Mutating a minibinder against an RNA 2',3'-cyclic phosphodiesterase

The target, an RNA 2',3'-cyclic phosphodiesterase from a Patescibacteria bacterium: MRLFIAIPVPADLHRYCRQLQSRFDGLKNVNDFHLTLQFLGDDIENPDQIIDALSQIKFGPFEIEMGDALPFGPKNEPRGVWIECKENSALNQLAGQVRQTLAPLGYESDKPFRAHITLGRYKLPPKINPKKVSGTPHYFRVDHFELIQSHLEEGGPRYKVLQKFLVNQG

The starting design, a 68-residue minibinder: QQREENEKELKRLDRQQDRVDEKLEELLGSGFTEDDFANASPEEAAAIRQLMEEKRQLRKRRLAVLAR

Structure prediction before any mutation:
């Protein structure tokens, strides 16, 4: 199984994300918008230990502010475009909890967490290097995160939510 | 015939490129970019360079099919 942990972008922001996608010629758009907390790998046979560990995480609700849309990758070979999210201490704490909880299971990462929402990827380099598009103020409330299975299909990745992890209400 | 064969090859190249992009995302982690190699070990940096080269070769093959 190919698995990752993410916060879904709520449906009421999908139109805004699609408007940003339209600003980038030649971009192969993603169909699902999410903020990845951690990627777990391709060769996971049984998610039960991951689900049990993640179920122990306690967190409160918070908001994420969406920032600018900009290209990522080498300067003359952009890989795609993503939205950079604004700095957020509660988001950084949740990402840290996920990392700490999964490390004993062998899912370690020492890389810095950088919050982003992928808009799309380039199959061919664009003829004109894409430019940053300034975002307008858009926010969404986080009250859960998800363990997601990814399947590569002809039309691109397909996602299945394996488990939803709700905020703790006190 | 040739058109159908070209379309099948383009779809195959798309899946291979999607796989390379997924491997790059695994190595780079959430939010880590190729421009931020300072956080990569020598082994990780070599793996990233190899995957980027593979991606460039897949793009060359795609352009060759499109030129037919």
């Amino acid at each position: 199984m190919r698995l990752f942990i993410a916060i879904p972008v709520p449906a009421d922001l999908h139109r805004y994300c699609r408007q940003l996608q339209s600003r980038f010629d030649g971009l192969k758009n993603v169909n699902d918008f999410h903020l990845t907390l951690q990627f777990l790998g391709d060769d996971i046979e049984n998610p039960d230990q991951i689900i049990d560990a993640l179920s122990q995480i306690k967190f409160g609700p918070f908001e994420i502010e969406m920032g600018d849309a900009l290209p990522f990758g080498p300067k003359n070979e952009p890989r795609g475009v993503w939205i950079e999210c604004k700095e957020n201490s509660a988001l950084n704490q949740l990402a840290g909890q996920v990392r700490q909880t999964l490390a004993p299971l062998g899912y370690e990462s020492d890389k810095p967490f950088r919050a982003h929402i992928t808009l799309g990827r380039y199959k061919l380099p664009p003829k004109i290097n894409p430019k940053k598009v300034s975002g307008t103020p858009h926010y969404f409330r986080v009250d859960h995160f998800e363990l997601i299975q990814s399947h590569l299909e002809e039309g691109g990745p397909r996602y299945k939510v394996l488990q939803k992890f709700l905020v703790n209400q006190g | 015939q040739q058109r159908e064969e070209n379309e099948k090859e383009l779809k195959r190249l798309d899946r291979q490129q999607d796989r390379v992009d997924e491997k790059l995302e695994e190595l780079l982690g959430s939010g880590f970019t190729e421009d931020d190699f300072a956080n990569a070990s020598p082994e990780e940096a070599a793996a990233i360079r190899q995957l980027m080269e593979e991606k460039r070769q897949l793009r060359k093959r795609r352009l060759a099919v499109l030129a037919r």

The site combined target strands, bearing F39, F72, R79, W82, R121 and L152, with loops that included K111, R114, H116 and the stretch from Y122 to P125. The binder met it with three helices and the loop after the first. All structures and binding effects here were computed from modelled interfaces, and none was measured. Each mutant was made from the working design, the best found up to that point, and compared with it.

1. We began with L28→F in the binder's first helix and R59→K in its third. L28 had grazed target R79 and K111, while R59 lay against target P125 and hydrogen-bonded to the backbone of Y122 and K123. As a result of these mutations, predicted affinity fell. The mutant could not be placed reliably on the target, so no contacts explained the loss.

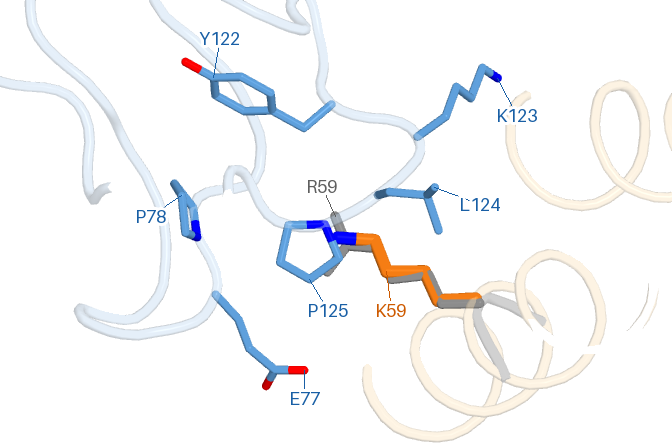
R59→K, with the mutant laid onto the earlier pose near target Y122, K123 and P125, showing the old side chain in gray, the new one in orange and target residues in blue. Throughout, dashed lines are the polar contacts of just the one model drawn; the text counts only contacts that most of the models share.

2. Next came E25→Y in the first helix and N39→L in the second. E25 had formed a salt bridge with target R121, and N39 had just brushed target P112. This mutant was predicted to bind less tightly than the working design. Its pose was also uncertain, though tyrosine's inability to form that salt bridge offered a possible cause.

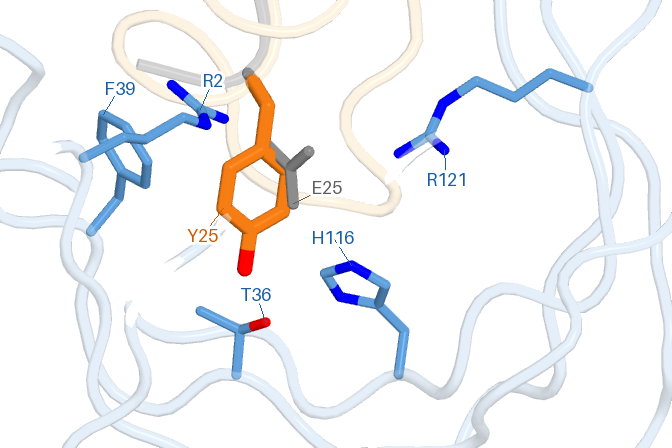
E25→Y, with the mutant laid onto the earlier pose near target R2, F39 and R121.

3. E22→Q, in the first helix, was paired with S30→L in the loop. E22 had touched target R2 and L152, forming a salt bridge with the arginine, and S30 had hydrogen-bonded to the backbone of target T36 and R114. The modelling made this a far tighter binder, and it became the working design. Q22 kept both neighbors without the salt bridge. L30 held the backbone bond to target R114 and nestled among T36, L37, F39, F113 and H116. Covering that largely hydrophobic patch plausibly drove the gain, although neither mutation was tried alone.

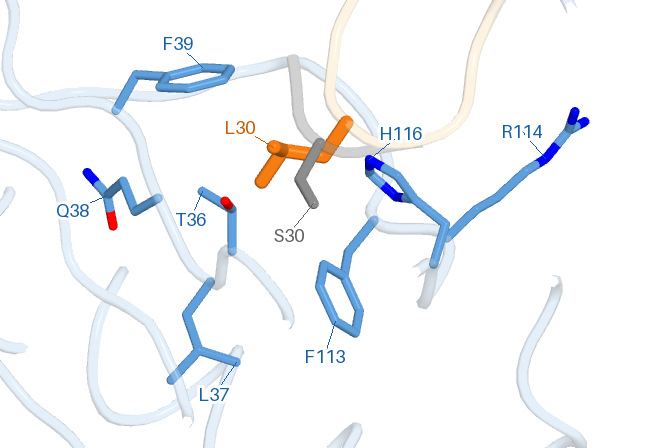
S30→L beside target T36, L37, F39, F113 and H116.

4. L27→H and F32→D followed. L27, in the first helix, had made slight contact with target K111, and F32, in the loop, had rested on target P112 and R114. Built from the new working design, this mutant was computed to be much the weaker binder. No dependable pose emerged. Replacing an aromatic ring with a small charged group may have stripped the loop of useful packing.

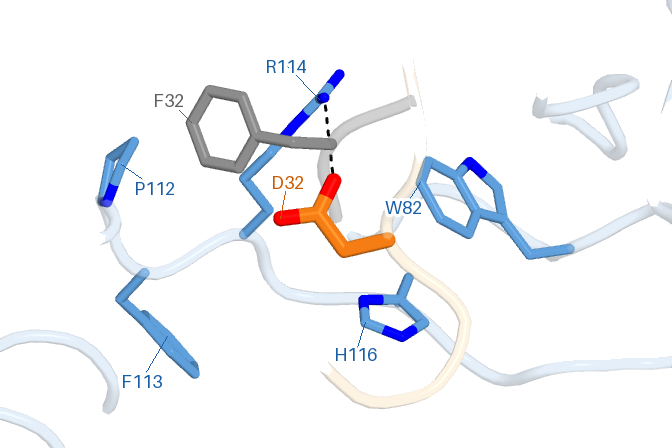
F32→D near target W82, P112 and R114.

5. L24→Y altered a first-helix residue that leaned on target R79, and F32→W altered the ring against target P112 and R114. Predicted affinity dropped sharply. Y24 still met target R79, but W32 only skimmed R79, W82 and R114, and binder L30 and G31 lost hold of target H116. The larger rings may have unseated the loop.

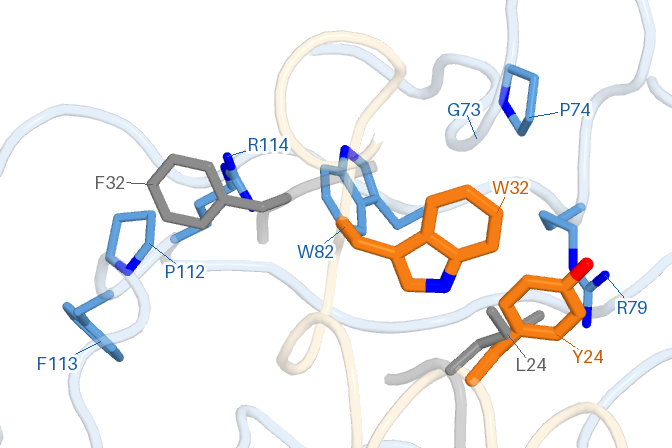
F32→W and L24→Y near target R79, W82, P112 and R114.

6. L27→D was combined with R56→W in the third helix. L27 had grazed target K111, and R56 had formed a salt bridge with target E77. The mutant was expected to bind far less tightly. D27 found no firm partnership with the lysine, and W56 hardly reached the glutamate. A charge pair had been given up for little in return, which probably contributed.

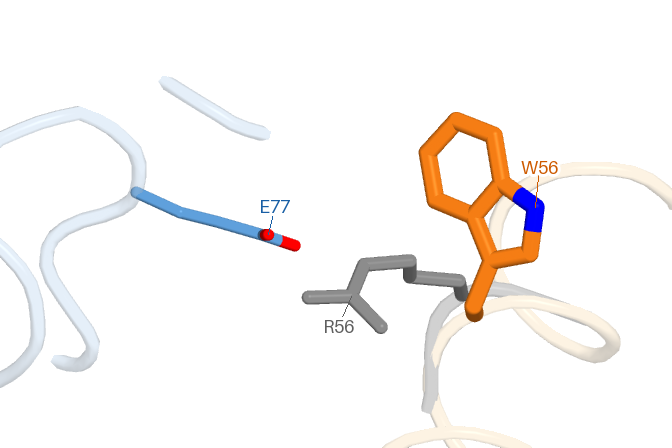
R56→W beside target E77.

7. L24→M came with E34→D in the second helix. L24 had lain against target R79, while E34 touched target P74 and formed a salt bridge with R79. By prediction, these mutations made a much looser binder. M24 preserved its contact, but D34 kept only the proline. Aspartate, one carbon shorter, apparently could not reach the arginine, though the methionine may have shared the cost.

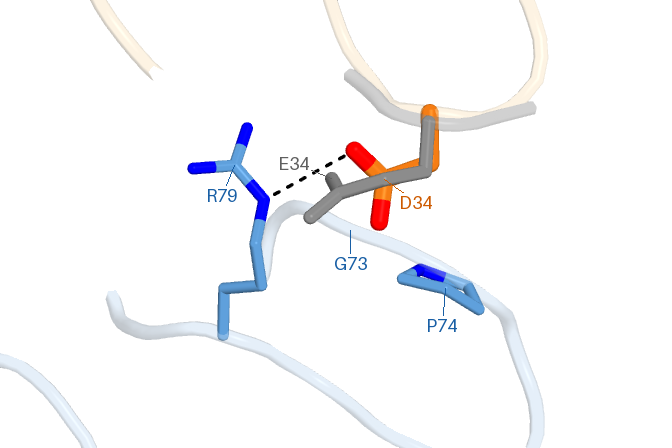
E34→D near target G73, P74 and R79.

8. R15→Y and Q17→Y both fell in the first helix. R15 had brushed target L152 and E153, and Q17 had touched target K123 and hydrogen-bonded to the backbone there and at Y122. This mutant was the weaker binder in the calculation. Y15 settled against target L152, but Y17 lost the bond to K123, and binder D14 lost its salt bridge with target K28. The added packing seemed not to repay those polar contacts.

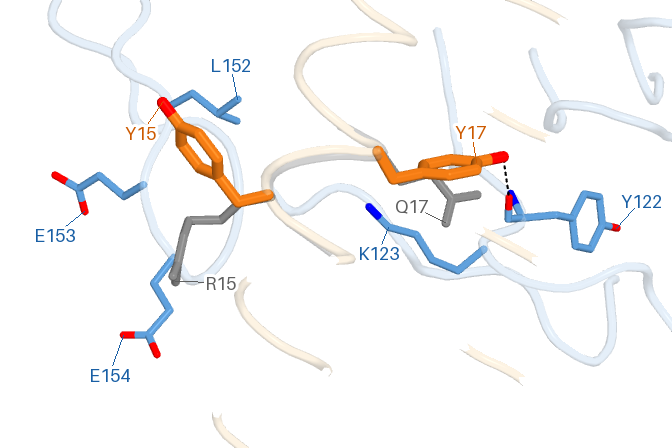
Q17→Y and R15→Y near target Y122, K123, L152 and E153.

9. Further along that helix were D21→Y and Q22→W. D21 had lain against target R79 and R121, and Q22 against target R2 and L152. The predicted loss of affinity was large. Y21 left target R121 and bonded to the backbone of Y122, while W22 added target S150 to its neighbors. These contacts did not explain so large a loss.

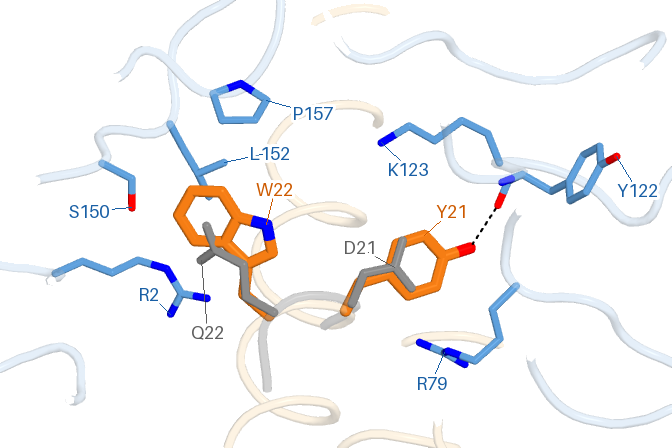
Q22→W and D21→Y near target R2, R79, Y122, S150 and L152.

10. F32→Y was paired with E34→S. The phenylalanine had rested on target P112 and R114, and the glutamate had engaged target P74 and R79. The mutant was modelled as binding far less tightly. Y32 made only glancing contact with target F72, R79 and W82, S34 could form no salt bridge, and the loop let go of target H116. Neither new side chain appeared well seated.

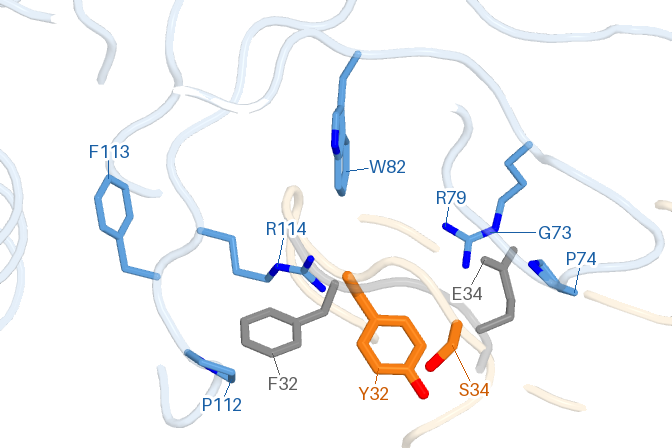
F32→Y and E34→S near target P74, R79, W82, P112 and R114.

11. E34→S returned, now with L30→Q. E34 had been paired with target R79, and L30 had covered the patch around target L37, F39 and F113. The calculation pointed to a much looser binder. S34 had no lasting contact. Q30 stayed with target T36 and L37, bonding to the latter's backbone, but left F39, F113 and H116. A polar amide probably suited those rings poorly, although the serine confounded the comparison.

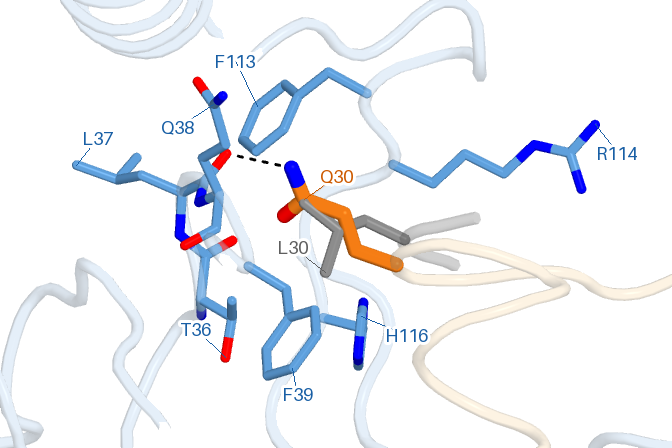
L30→Q beside target T36, L37, F39, F113 and H116.

12. Next were E25→K and F32→Y. In the working design, E25 touched target F39 and formed salt bridges with R79 and R121, while F32 lay on target P112 and R114. This mutant was predicted to be the weaker binder by a wide margin. Its placement was unreliable, but a lysine facing those arginines would presumably have turned attraction into repulsion.

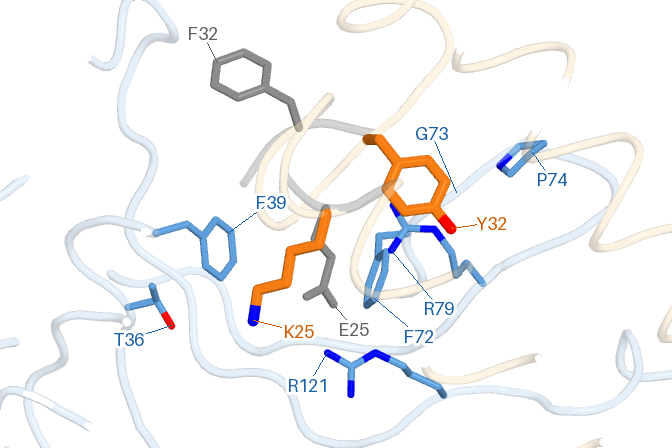
F32→Y and E25→K, with the mutant laid onto the earlier pose near target F39, F72, R79 and R121.

13. R15→A trimmed a side chain that only brushed target L152 and E153, and L30→D replaced the leucine in the target's hydrophobic patch. Computed affinity fell steeply. A15 made no steady contact. D30 hydrogen-bonded to target T36 and H116 but abandoned L37, F39 and F113. As with glutamine, hydrogen bonds seemed a poor substitute for nonpolar contact here.

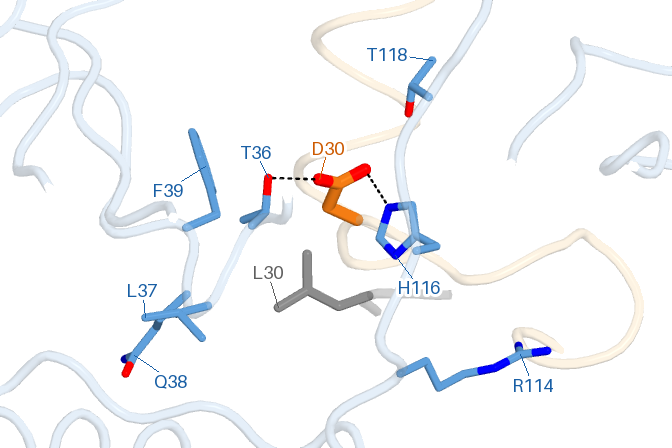
L30→D beside target T36, L37, F39 and H116.

14. R59→Q and R62→M both lay in the third helix. R59 by now rested on target L124 and P125, and R62 on target K123 and L124. The mutant was predicted to bind more tightly, and it became the working design. Q59 touched target K123, L124 and P125, M62 lay against L124, and binder D14 gained a salt bridge with K123. Removing positive charge near that lysine may have eased repulsion, while methionine offered the leucine a nonpolar partner.

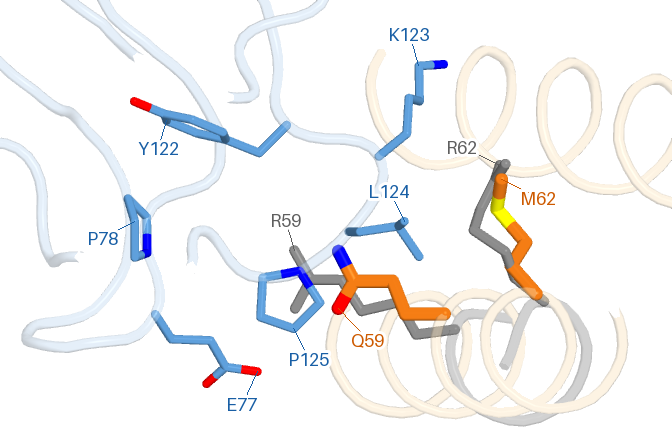
R59→Q and R62→M near target K123, L124 and P125.

15. Q17→M was combined with G31→P in the loop. Q17 had hydrogen-bonded to the backbone of target K123, and G31 had used its own backbone to bond to target H116. The pair was expected to make a looser binder. P31 fitted against target F72, W82 and H116, but M17 lost its hydrogen bond, and binder L30 slipped away from target L37 and F113. The losses apparently outweighed the new packing, with neither mutation's share resolved.

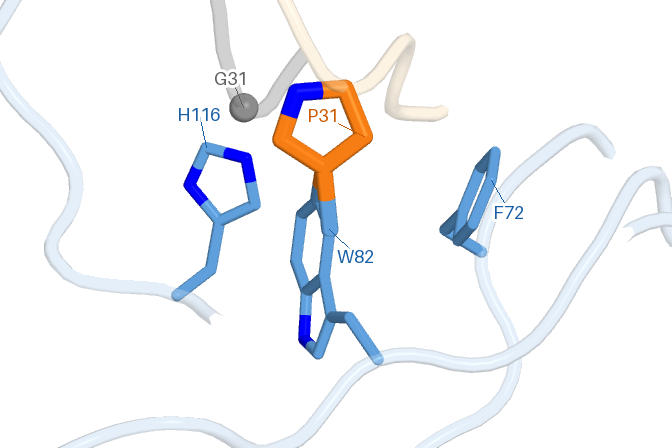
G31→P, with the old binder laid onto the new pose beside target F72, W82 and H116.

16. G31→A came with K55→Y in the third helix. G31 had bonded to target H116, and K55 had touched target R79 and bonded to the backbone of Y122. This mutant was the weaker binder in the model. Y55 kept the hydrogen bond but left the arginine. A31 touched target R114 without bonding to H116, and binder L30 lost its backbone bond to R114, so a less well anchored loop was one possible cause.

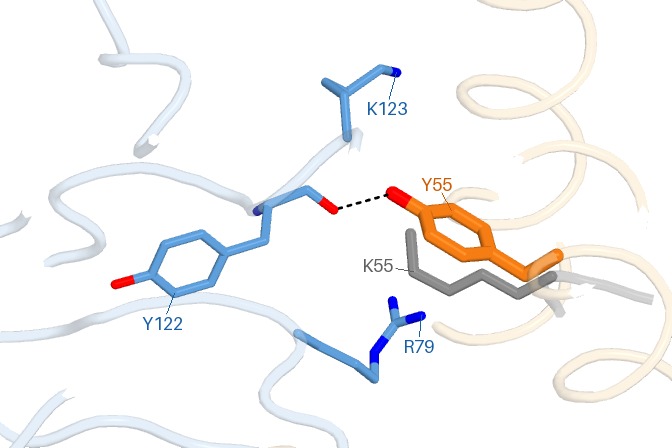
K55→Y near target R79, Y122 and K123.

17. F32→Y was tried with M62→R, which restored the original arginine. F32 had rested on target P112 and R114, and M62 on target L124. Predicted affinity declined. Y32 shifted to target R79, and binder G31 lost its bond to target H116. R62 again met target K123, and binder D14 lost its salt bridge to that lysine. This fitted the idea that positive charge was unwelcome there, though the tyrosine may also have mattered.

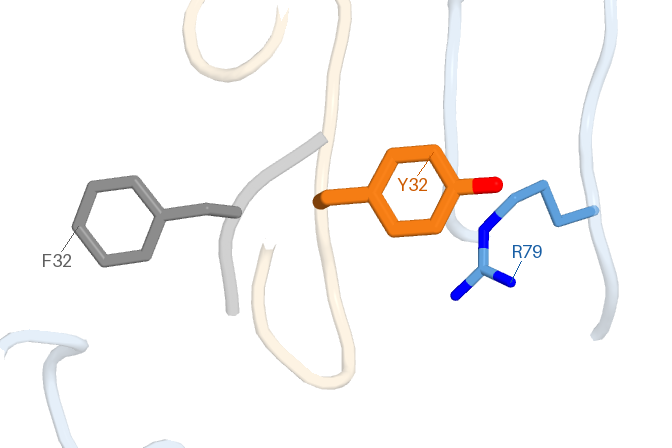
F32→Y, with the old binder laid onto the new pose beside target R79.

18. R19→K altered a first-helix residue lying on target L152, and L66→Y a third-helix residue lying on target L124. The mutant was predicted to bind about as tightly as the working design, which stayed unchanged. Both new side chains kept the same partners, suggesting that either a chain of carbons or a ring face could serve for such leucine contacts.

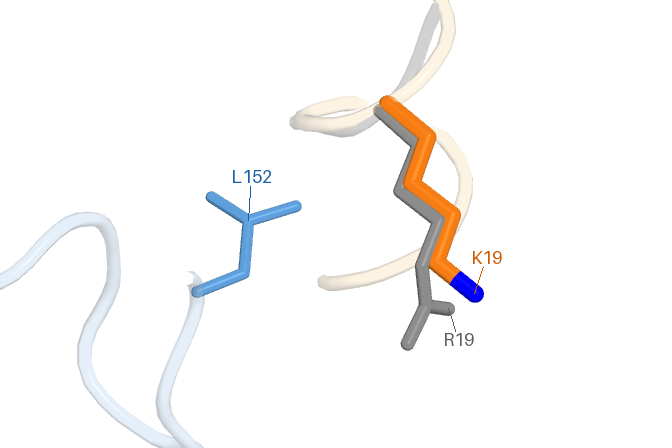
R19→K beside target L152.

19. G31→P and F32→Y were made side by side in the loop. G31 had bonded to target H116, and F32 had lain on target P112 and R114. Together they were predicted to make a tighter binder, and both were kept. P31 sat among target F72, W82, R114 and H116, with a backbone bond to R114. Y32 met target F72, G73 and R79, bonding backbone to backbone with G73, and binder L30 now engaged target F72 and H116. Proline may have stiffened the loop in a shape that seated the tyrosine. Each mutation had appeared earlier in weaker mutants, so either they cooperated or their earlier partners had hidden a benefit.

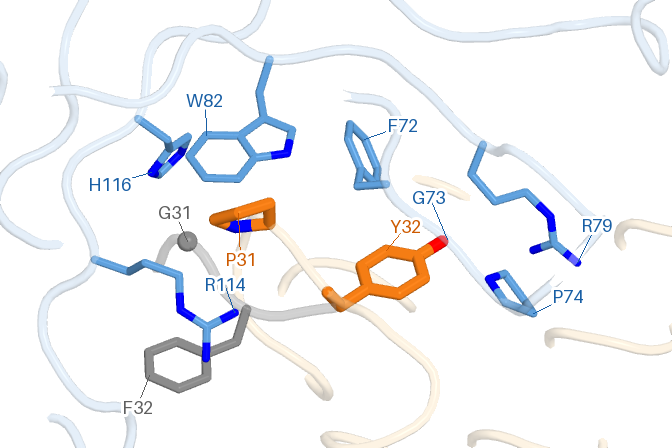
F32→Y and G31→P beside target F72, G73, R79, W82, R114 and H116.

That mutant was the best overall, carrying E22→Q, S30→L, G31→P, F32→Y, R59→Q and R62→M. It had a confidently modelled interface and was predicted to bind far better than the starting design.

The final design: QQREENEKELKRLDRQQDRVDQKLEELLGLPYTEDDFANASPEEAAAIRQLMEEKRQLQKRMLAVLAR

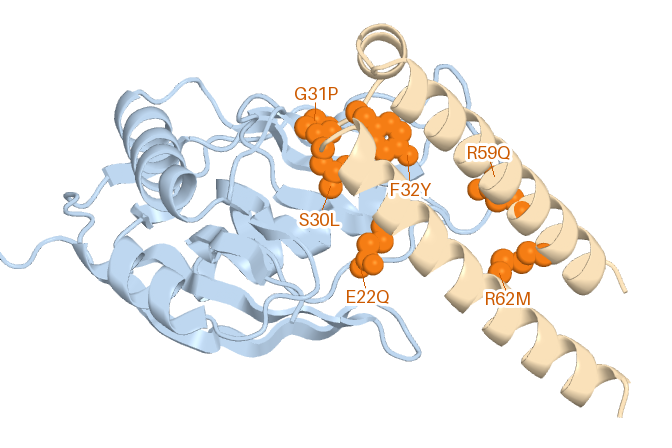
The whole final complex, with the target in pale blue, the binder in pale orange and the side chains that differ from the start as orange spheres.

For this target, the predictions favored a snug, largely hydrophobic binder loop against F72, W82 and H116. That meant leucine at binder position 30, with proline at 31 and tyrosine at 32 introduced together. They also favored neutral side chains beside target K123, L124 and P125, with glutamine at binder position 59 and methionine at 62.

Around those contacts, the favored design met charge with opposite charge. Binder D14 and D18 paired with target K123, E25 with target R121, and R56 with target E77. Binder Q17 and E34 supplied hydrogen bonds to the target's backbone, while positions 19 and 66 appeared tolerant.

The predictions disfavored mutants with polar residues at binder position 30, aspartate or tryptophan at 32, a shortened side chain at 34, no acid at 25, or large rings at 21 and 22. Since every mutation came with a partner, these preferences were inferences from pairs, and whether any of the designs really binds remained unknown.